# Tuning an antibody against an Emiliania huxleyi U-box protein

The target is a U-box domain-containing protein from the alga Emiliania huxleyi. The site combines a basic N-terminal stretch, an acidic segment, a partly hydrophobic loop and neighbouring helices. All structures and binding outcomes here are computer predictions, not measurements.

Target sequence: MPARSRAQLEVPRDERRAAEAQGPSSAAEAPAPREEEPPADFICPITTELMSDPVMAADGHSYERSAIERWLATKSTSPMTGEALVHSFLAPNHTLRRMIREWEEANAR

Starting antibody Fv: VH: EVKLQESGGGLVQPGGSMKLSCVASGFIISDNPMSWVRQSPEKGLEWVAEISHDVLDSATHYAESVKGKFIISRDDSKSRLYLQMNSLRAEDTGIYYCVLLHFRGLYFAYWGQGTSVTVSS VL: DIQLTQSPAFMAASPGEKVTITCSVSSSIRYSFRHWYQQKSETSPKPWIYGTSNLVSGVPVRFSGSGSGTSYSLTISSMEAEDAATYYCQQYRPGLATFGGGTKLEIK

This is the structural model for those sequences.
């Protein structure tokens, strides 16, 4: 088989050990500490940069809109898992966008 | 499995040029950010250059110490990452590693074995 | 220019001792990540701790990472002979990576 587009067999179980840093603080909006290190869930898996326009793909993960659109122009697989996506629809993730903006504002101070 | 193998190092005179190559397998190089990192006894590990995901138009970035001298590039059809090194000086002596960034943890997850570059008269 | 200063540059520890290696960043960079790498003689560096405190798979649980702002640390709760190595800290963001100067850790 040709190589996978990404080394996606390596979703580290160490990301699960970030239970204290669970994905986007989806439950609550605490004042963010003065952190230079963003939560991993705020980083686009394609661009490796902080997202500004996060959209959710069929795999339940969020990506920078422009990046996942370009990915889907030539691929039908999840950038996270390599598995086929059941559809190509992208839904804006307004909660994540707000959380990222609030984190950025807290860290600008 | 991910494998990275560097080649192209050797001895070169100051002011000379050299092109390093890294053969990659187990992934598609244009779909992953990749870097070169060098190591010398005097400076330890030093990041040199990075080429980003093809979705970001393969944008390149360089350490200040090598800007204008080194060029990172890749060739998808050959699964190779390159480092063109020009105007070499003794300070560029070291072991050069090809590295693959883990796209989730943003750390250098896979390293080649390195290729040795010696800049000496 | 961002500089990472590791402290100490060299140290030796007896088996069972607690070891702490510190990395100080001259300036915190927003949107950056803090990592540690282990390197043994004649081998390539290995990722060891990423995102300040997450152990890479296979790293013994006696290792931990912590810190915030401009200071972060790698700690070994009880030194073992196999932990003798050089450790490098790193601050990374896309397009900019900086390593510390390294800490050579020896077993007594």
């Amino acid at each position: 088989m040709p190589a996978r587009s990404r080394a996606q067999l390596e979703v580290p179980r160490d990301e699960r050990r970030a239970a204290e840093a669970q994905g986007p603080s989806s439950a609550a909006e605490a004042p963010a500490p003065r952190e230079e290190e963003p939560p991993a869930d705020f980083i686009c898996p394609i661009t490796t940069e902080l997202m500004s326009d996060p959209v959710m793909a069929a795999d339940g993960h969020s990506y920078e809109r422009s990046a996942i659109e370009r990915w889907l122009a030539t691929k039908s697989t999840s950038p996270m898992t390599g598995e086929a996506l059941v559809h190509s629809f992208l839904a804006p993730n307004h909660t994540l966008r707000r959380m990222i903006r609030e984190w950025e504002e807290a860290n600008a101070r | 499995e991910v494998k990275l193998q560097e080649s192209g190092g050797g001895l070169v005179q100051p002011g000379g040029s050299m092109k390093l190559s890294c053969v990659a397998s187990g992934f598609i190089i244009s779909d992953n950010p990749m870097s070169w990192v060098r190591q010398s006894p005097e400076k330890g590990l030093e990041w040199v250059a990075e080429i980003s995901h093809d979705v970001l138009d393969s944008a390149t970035h360089y350490a200040e110490s090598v800007k204008g001298k080194f060029i990172i590039s890749r060739d998808d059809s050959k699964s190779r990452l390159y480092l063109q090194m020009n105007s070499l000086r003794a300070e560029d002596t070291g072991i050069y590693y090809c590295v693959l960034l883990h796209f989730r943890g943003l750390y250098f997850a896979y390293w080649g074995q390195g290729t040795s570059v010696t800049v000496s008269s | 220019d961002i500089q990472l200063t590791q402290s100490p540059a060299f140290m030796a520890a007896s088996p069972g001792e607690k070891v702490t290696i510190t990395c100080s960043v001259s300036s915190s960079i927003r949107y950056s990540f803090r990592h540690w790498y282990q390197q043994k003689s004649e081998t390539s560096p290995k990722p060891w701790i990423y995102g300040t405190s997450n152990l890479v798979s296979g790293v013994p649980v006696r290792f931990s990472g912590s810190g915030s702002g401009t200071s972060y640390s790698l700690t070994i709760s009880s030194m073992e002979a196999e932990d003798a190595a050089t450790y490098y800290c790193q601050q990374y963001r896309p397009g900019l990576a900086t390593f510390g100067g390294g800490t050579k850790l020896e077993i007594k």

Numbering runs sequentially along each chain. Each candidate is compared with the parent, the best design so far.

## Heavy His53Asn and Arg104Lys

Heavy His53, in CDR-H2, rests on target Ile46 and Trp71. Heavy Arg104, in CDR-H3, pairs with target Asp41 and leans on Met80. The variant is predicted to bind better and becomes the parent.

Asn53 hydrogen-bonds to the target's Ile46 backbone, and Lys104 keeps the salt bridge without the Met80 packing. The pose shifts, letting heavy Asp54 pair with target Lys75. These new polar contacts may explain the gain, though neither change can be credited alone.

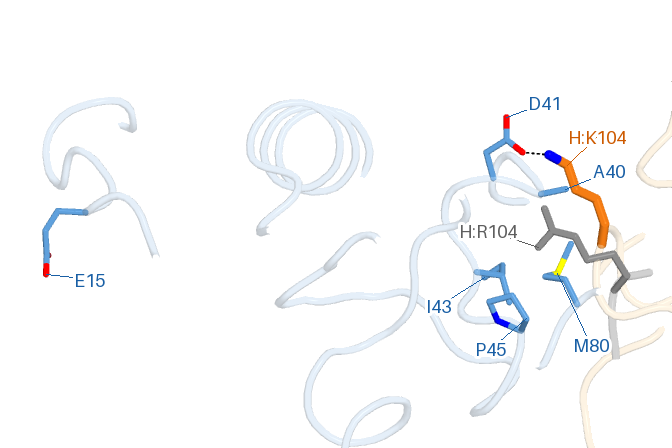
Heavy Arg104Lys, with the old side chain gray, the new one orange, and target residues including Asp41 and Met80 blue. Only one of the repeated predictions is pictured each time, with dashes for its possible hydrogen bonds; the text goes by what most predictions agree on, which may be fewer bonds.

## Heavy Val55Ile

Heavy Val55 lies against target Ile46, Arg70 and Trp71, its backbone hydrogen-bonded to Arg70. With isoleucine, predicted affinity stays where it was, so valine remains. The contacts are the same, and the extra carbon apparently adds little.

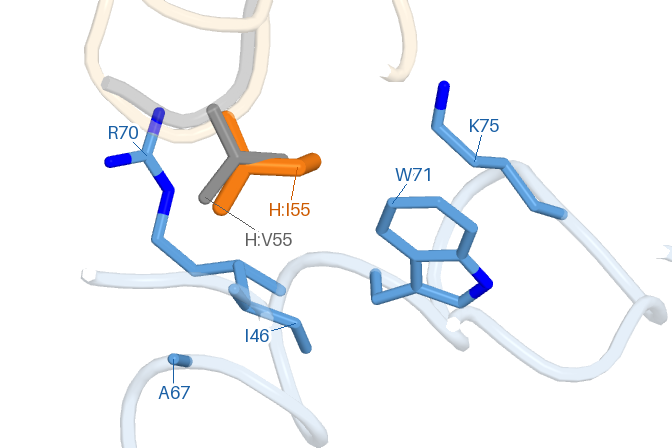
Heavy Val55Ile beside target Ile46, Arg70 and Trp71.

## Heavy Leu106Arg and light Ser32Thr

Heavy Leu106 sits on target Thr48, while light Ser32 grazes target Glu37 and Pro38. Under these changes, computed affinity goes down sharply, and both are dropped.

In a shifted pose, Arg106 reaches target Ile43 as well as Thr48, and Thr32 makes a backbone hydrogen bond with target Glu36. Burying a charge against that uncharged patch could be costly, but threonine may share the blame.

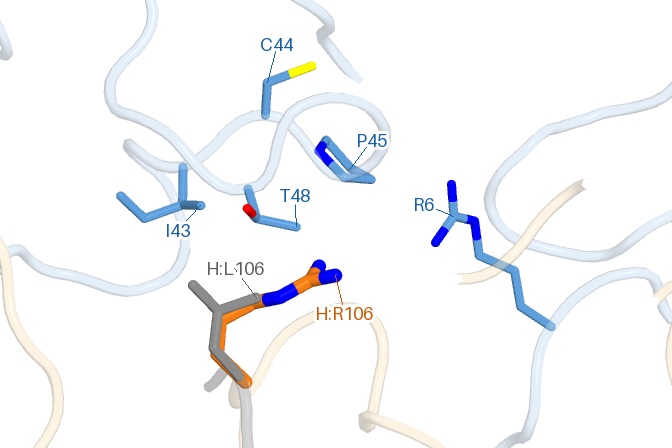
Heavy Leu106Arg near target Ile43 and Thr48, with the parent superposed on the new pose.

## Light Phe33Leu

Light Phe33, in CDR-L1, covers target Glu37, Pro38 and Ile43. Modelling suggests that leucine loses affinity, so phenylalanine stays.

Leu33 reaches only Glu37 and Pro38, and the binder shifts, bringing heavy Leu106 onto Ile43. A broad aromatic ring probably fills this surface better.

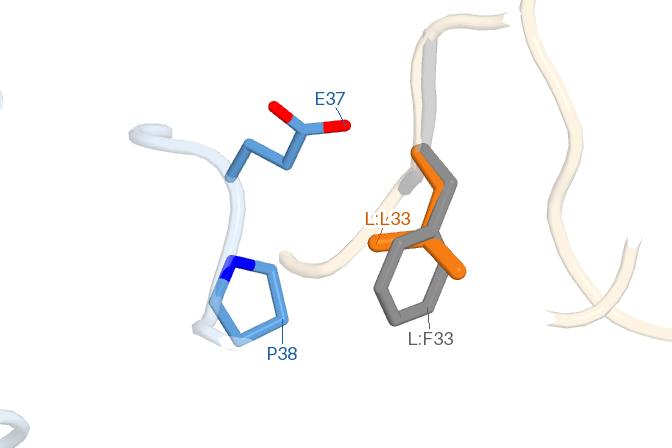
Light Phe33Leu beside target Glu37 and Pro38, with the parent superposed.

## Light Ser32Ile and Phe33Leu

Here the same ring is replaced along with light Ser32, which skims target Glu37 and Pro38. Predicted affinity declines, and the parent stands.

Ile32 makes only glancing contact, and heavy Phe103 leaves target Pro45 as the pose moves. This time Leu33 does reach target Ile43, which suggests that merely touching it cannot substitute for the ring.

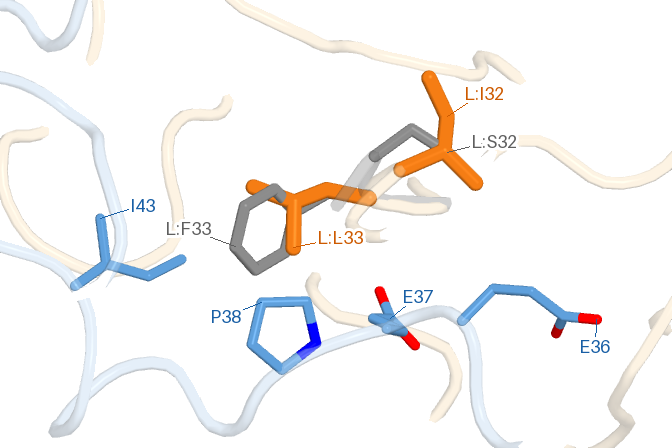
Light Ser32Ile and Phe33Leu near target Glu36, Glu37, Pro38 and Ile43, with the parent superposed.

## Light Tyr31Arg

Light Tyr31 lies on target Leu50 and Trp103. The predicted outcome for arginine is a wash, and tyrosine is retained.

Arg31 gives up Trp103 but keeps Leu50, adding a salt bridge to target Glu104 and a backbone hydrogen bond with Glu36. Polar gains plausibly offset the lost aromatic packing.

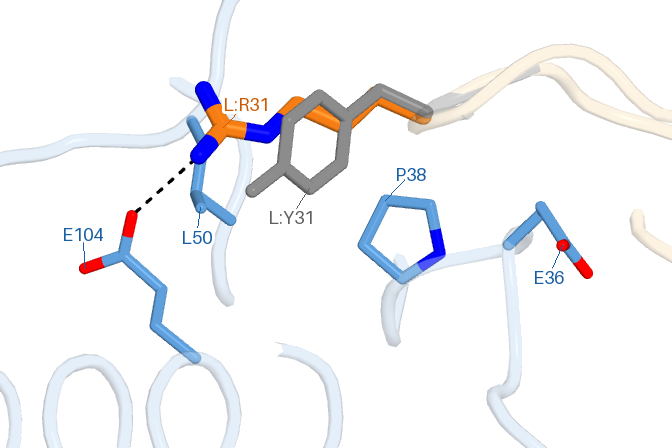
Light Tyr31Arg among target Glu36, Leu50 and Glu104, with the parent superposed.

## Light Ile29Val

Light Ile29 hydrogen-bonds through its backbone to target Glu35. The valine variant is expected to bind about as well and is not adopted.

Val29 only brushes target Glu36, but light Ser32 gains a backbone hydrogen bond there, perhaps an even exchange.

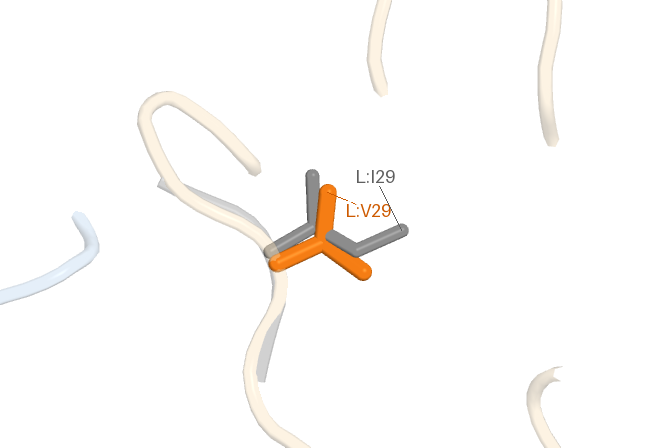
Light Ile29Val with the parent superposed and no target residue close enough to draw.

## Light Val56Ala

Light Val56, in CDR-L2, has no lasting contact with the target. With alanine, modelled affinity is essentially unchanged, as is the parent.

Ala56 is likewise out of contact. A pose shift brings heavy Phe27 and Ile28 against the target's N-terminal stretch, without evident benefit.

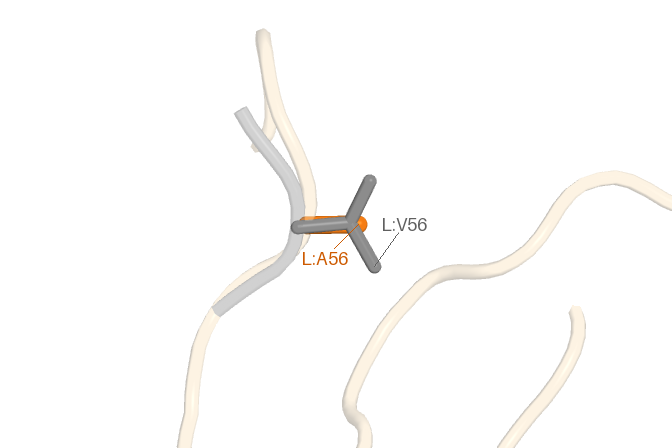
Light Val56Ala with the parent superposed and no target residue within drawing range.

## Light Ile29Thr and Ser32Asn

Light Ile29 offers its backbone bond to target Glu35, and light Ser32 sits loosely by Glu37 and Pro38. Under this pair, predicted affinity goes down, so neither is kept.

Both new residues barely meet the acidic segment, and the Glu35 bond goes. Valine lost that bond harmlessly, however, so the contacts do not settle the cause.

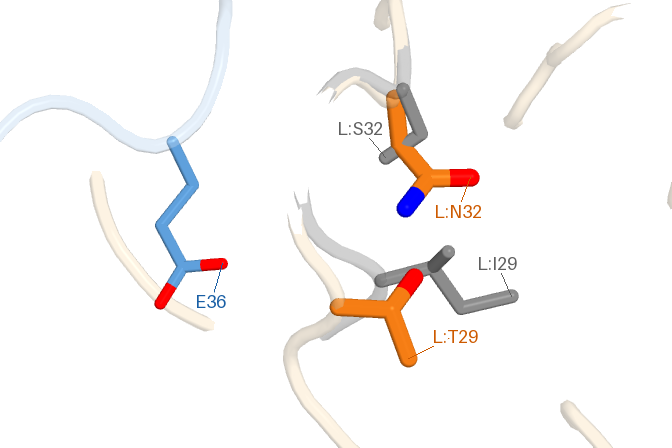
Light Ile29Thr and Ser32Asn near target Glu36, with the parent superposed.

## Heavy Pro33Phe

Heavy Pro33, in CDR-H1, makes no consistent target contact. Modelling suggests that phenylalanine gains affinity, and this candidate becomes the parent.

The ring settles on target Thr48. As the pose adjusts, heavy Ile28, Val55 and Phe103 pick up target Ser5, Ala67 and Leu9, respectively. The larger side chain probably fills unused space beside the target loop.

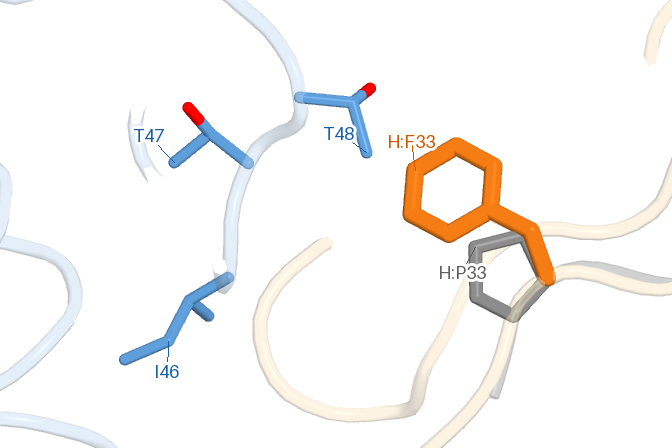
Heavy Pro33Phe beside target Ile46, Thr47 and Thr48, with the previous parent superposed.

## Heavy Ile28Tyr and Asn53Tyr

Heavy Ile28 rests on target Arg4 and Ser5, and heavy Asn53 bonds to the target's Ile46 backbone. Predicted affinity declines steeply, and the pair is discarded.

The complex has no reliable modelled arrangement, so new contacts cannot be assigned. Crowding by either tyrosine is only a guess.

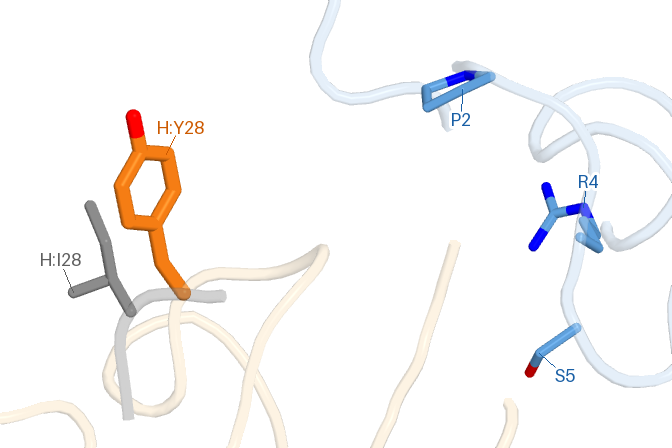
Heavy Ile28Tyr near target Pro2, Arg4 and Ser5.

## Heavy Asn53Val and light Ser53Ala

Heavy Asn53 holds the target's Ile46 backbone, while light Ser53 just reaches target Arg16. The computed result is a draw, leaving the parent in place.

Val53 only grazes Ile46, and Ala53 is out of contact. Heavy Phe33 adds packing on target Thr47, which may compensate. The asparagine's hydrogen bond therefore looks dispensable here.

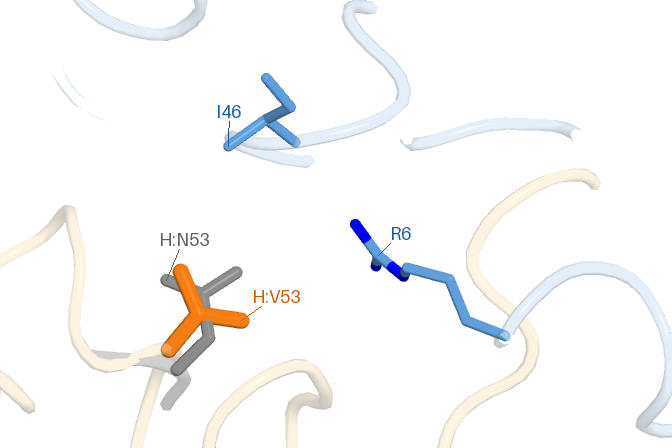
Heavy Asn53Val near target Arg6 and Ile46.

## Heavy Asp54Glu and light Leu96Thr

Heavy Asp54 pairs with target Lys75, whereas light Leu96 has no stable contact. The variant is predicted to bind much like the parent, which stays.

The longer Glu54 loses the salt bridge, and Thr96 remains clear of the target. That bridge seems to contribute little, perhaps because heavy Asp31 also pairs with Lys75.

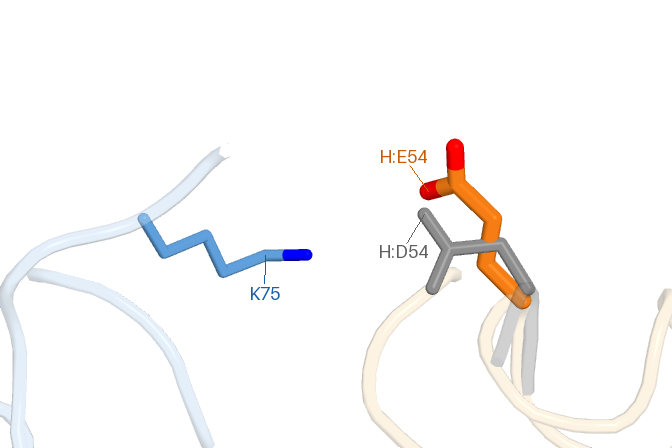
Heavy Asp54Glu beside target Lys75.

## Light Arg30Glu and Pro94Arg

Light Arg30 sits near the like charge of target Arg34, and light Pro94 rests on target Thr48. With both changed, expected affinity stays about level, and neither is carried forward.

Glu30 removes the repulsion but finds no partner. Arg94 pairs with target Glu49 and hydrogen-bonds to the Thr47 backbone. Losses elsewhere, including light Tyr31's backbone bond with target Glu36, may cancel these gains.

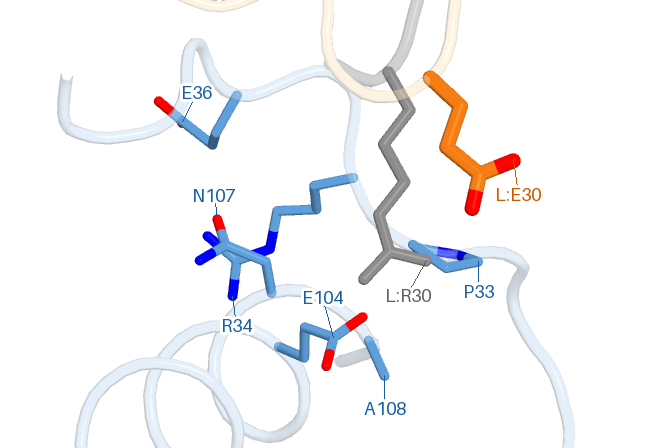
Light Arg30Glu near target Arg34, Glu36 and Glu104.

## Heavy Asp31Leu and light Arg30Lys

Heavy Asp31 contacts target Ser5, Arg6 and Trp71 and forms a salt bridge with Lys75. Light Arg30 neighbours target Arg34. Under these changes, predicted affinity drops a long way, and the parent is kept.

Leu31 preserves the packing and the backbone bond to Arg6 but cannot pair with Lys75. Lys30 makes only slight contact. Losing an acid amid basic target residues is the likelier cause, though it is not tested alone.

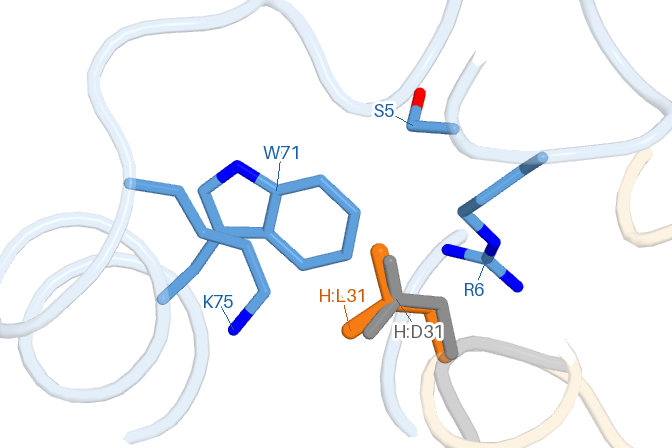
Heavy Asp31Leu among target Ser5, Arg6, Trp71 and Lys75.

## The resulting design

The best design carries heavy Pro33Phe, His53Asn and Arg104Lys, with the light chain unchanged. Its interface is confidently modelled, and it is predicted to bind far better than the start.

Final sequence: VH: EVKLQESGGGLVQPGGSMKLSCVASGFIISDNFMSWVRQSPEKGLEWVAEISNDVLDSATHYAESVKGKFIISRDDSKSRLYLQMNSLRAEDTGIYYCVLLHFKGLYFAYWGQGTSVTVSS VL: DIQLTQSPAFMAASPGEKVTITCSVSSSIRYSFRHWYQQKSETSPKPWIYGTSNLVSGVPVRFSGSGSGTSYSLTISSMEAEDAATYYCQQYRPGLATFGGGTKLEIK

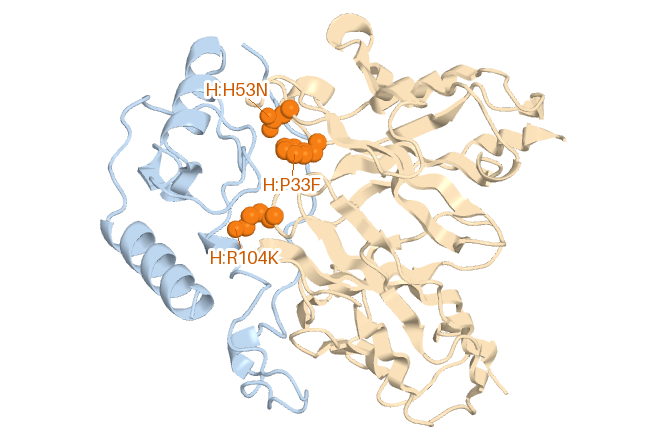
The final complex, with the target pale blue, the binder pale orange and changed side chains as orange spheres.

## What this target wants

The predictions favor hydrophobic cover over the target's central loop: phenylalanine at heavy 33 and leucine at heavy 106 on Thr48, and valine or isoleucine at heavy 55 on Ile46. Light 33 does better with an aromatic ring over target Pro38 and Ile43 than with leucine.

Around that core, the favored design matches charges. Heavy Asp31 meets target Lys75, heavy Asp57 meets target Arg70, heavy Lys104 meets target Asp41, and light Arg34 meets target Glu37. Heavy 53 accommodates asparagine or valine, and light 31 tyrosine or arginine.

On the weaker evidence of paired changes, the predictions favor keeping heavy 31 acidic and light 32 as serine, and avoiding arginine at heavy 106 or tyrosines together at heavy 28 and 53. Extra salt bridges do not by themselves guarantee better predicted binding.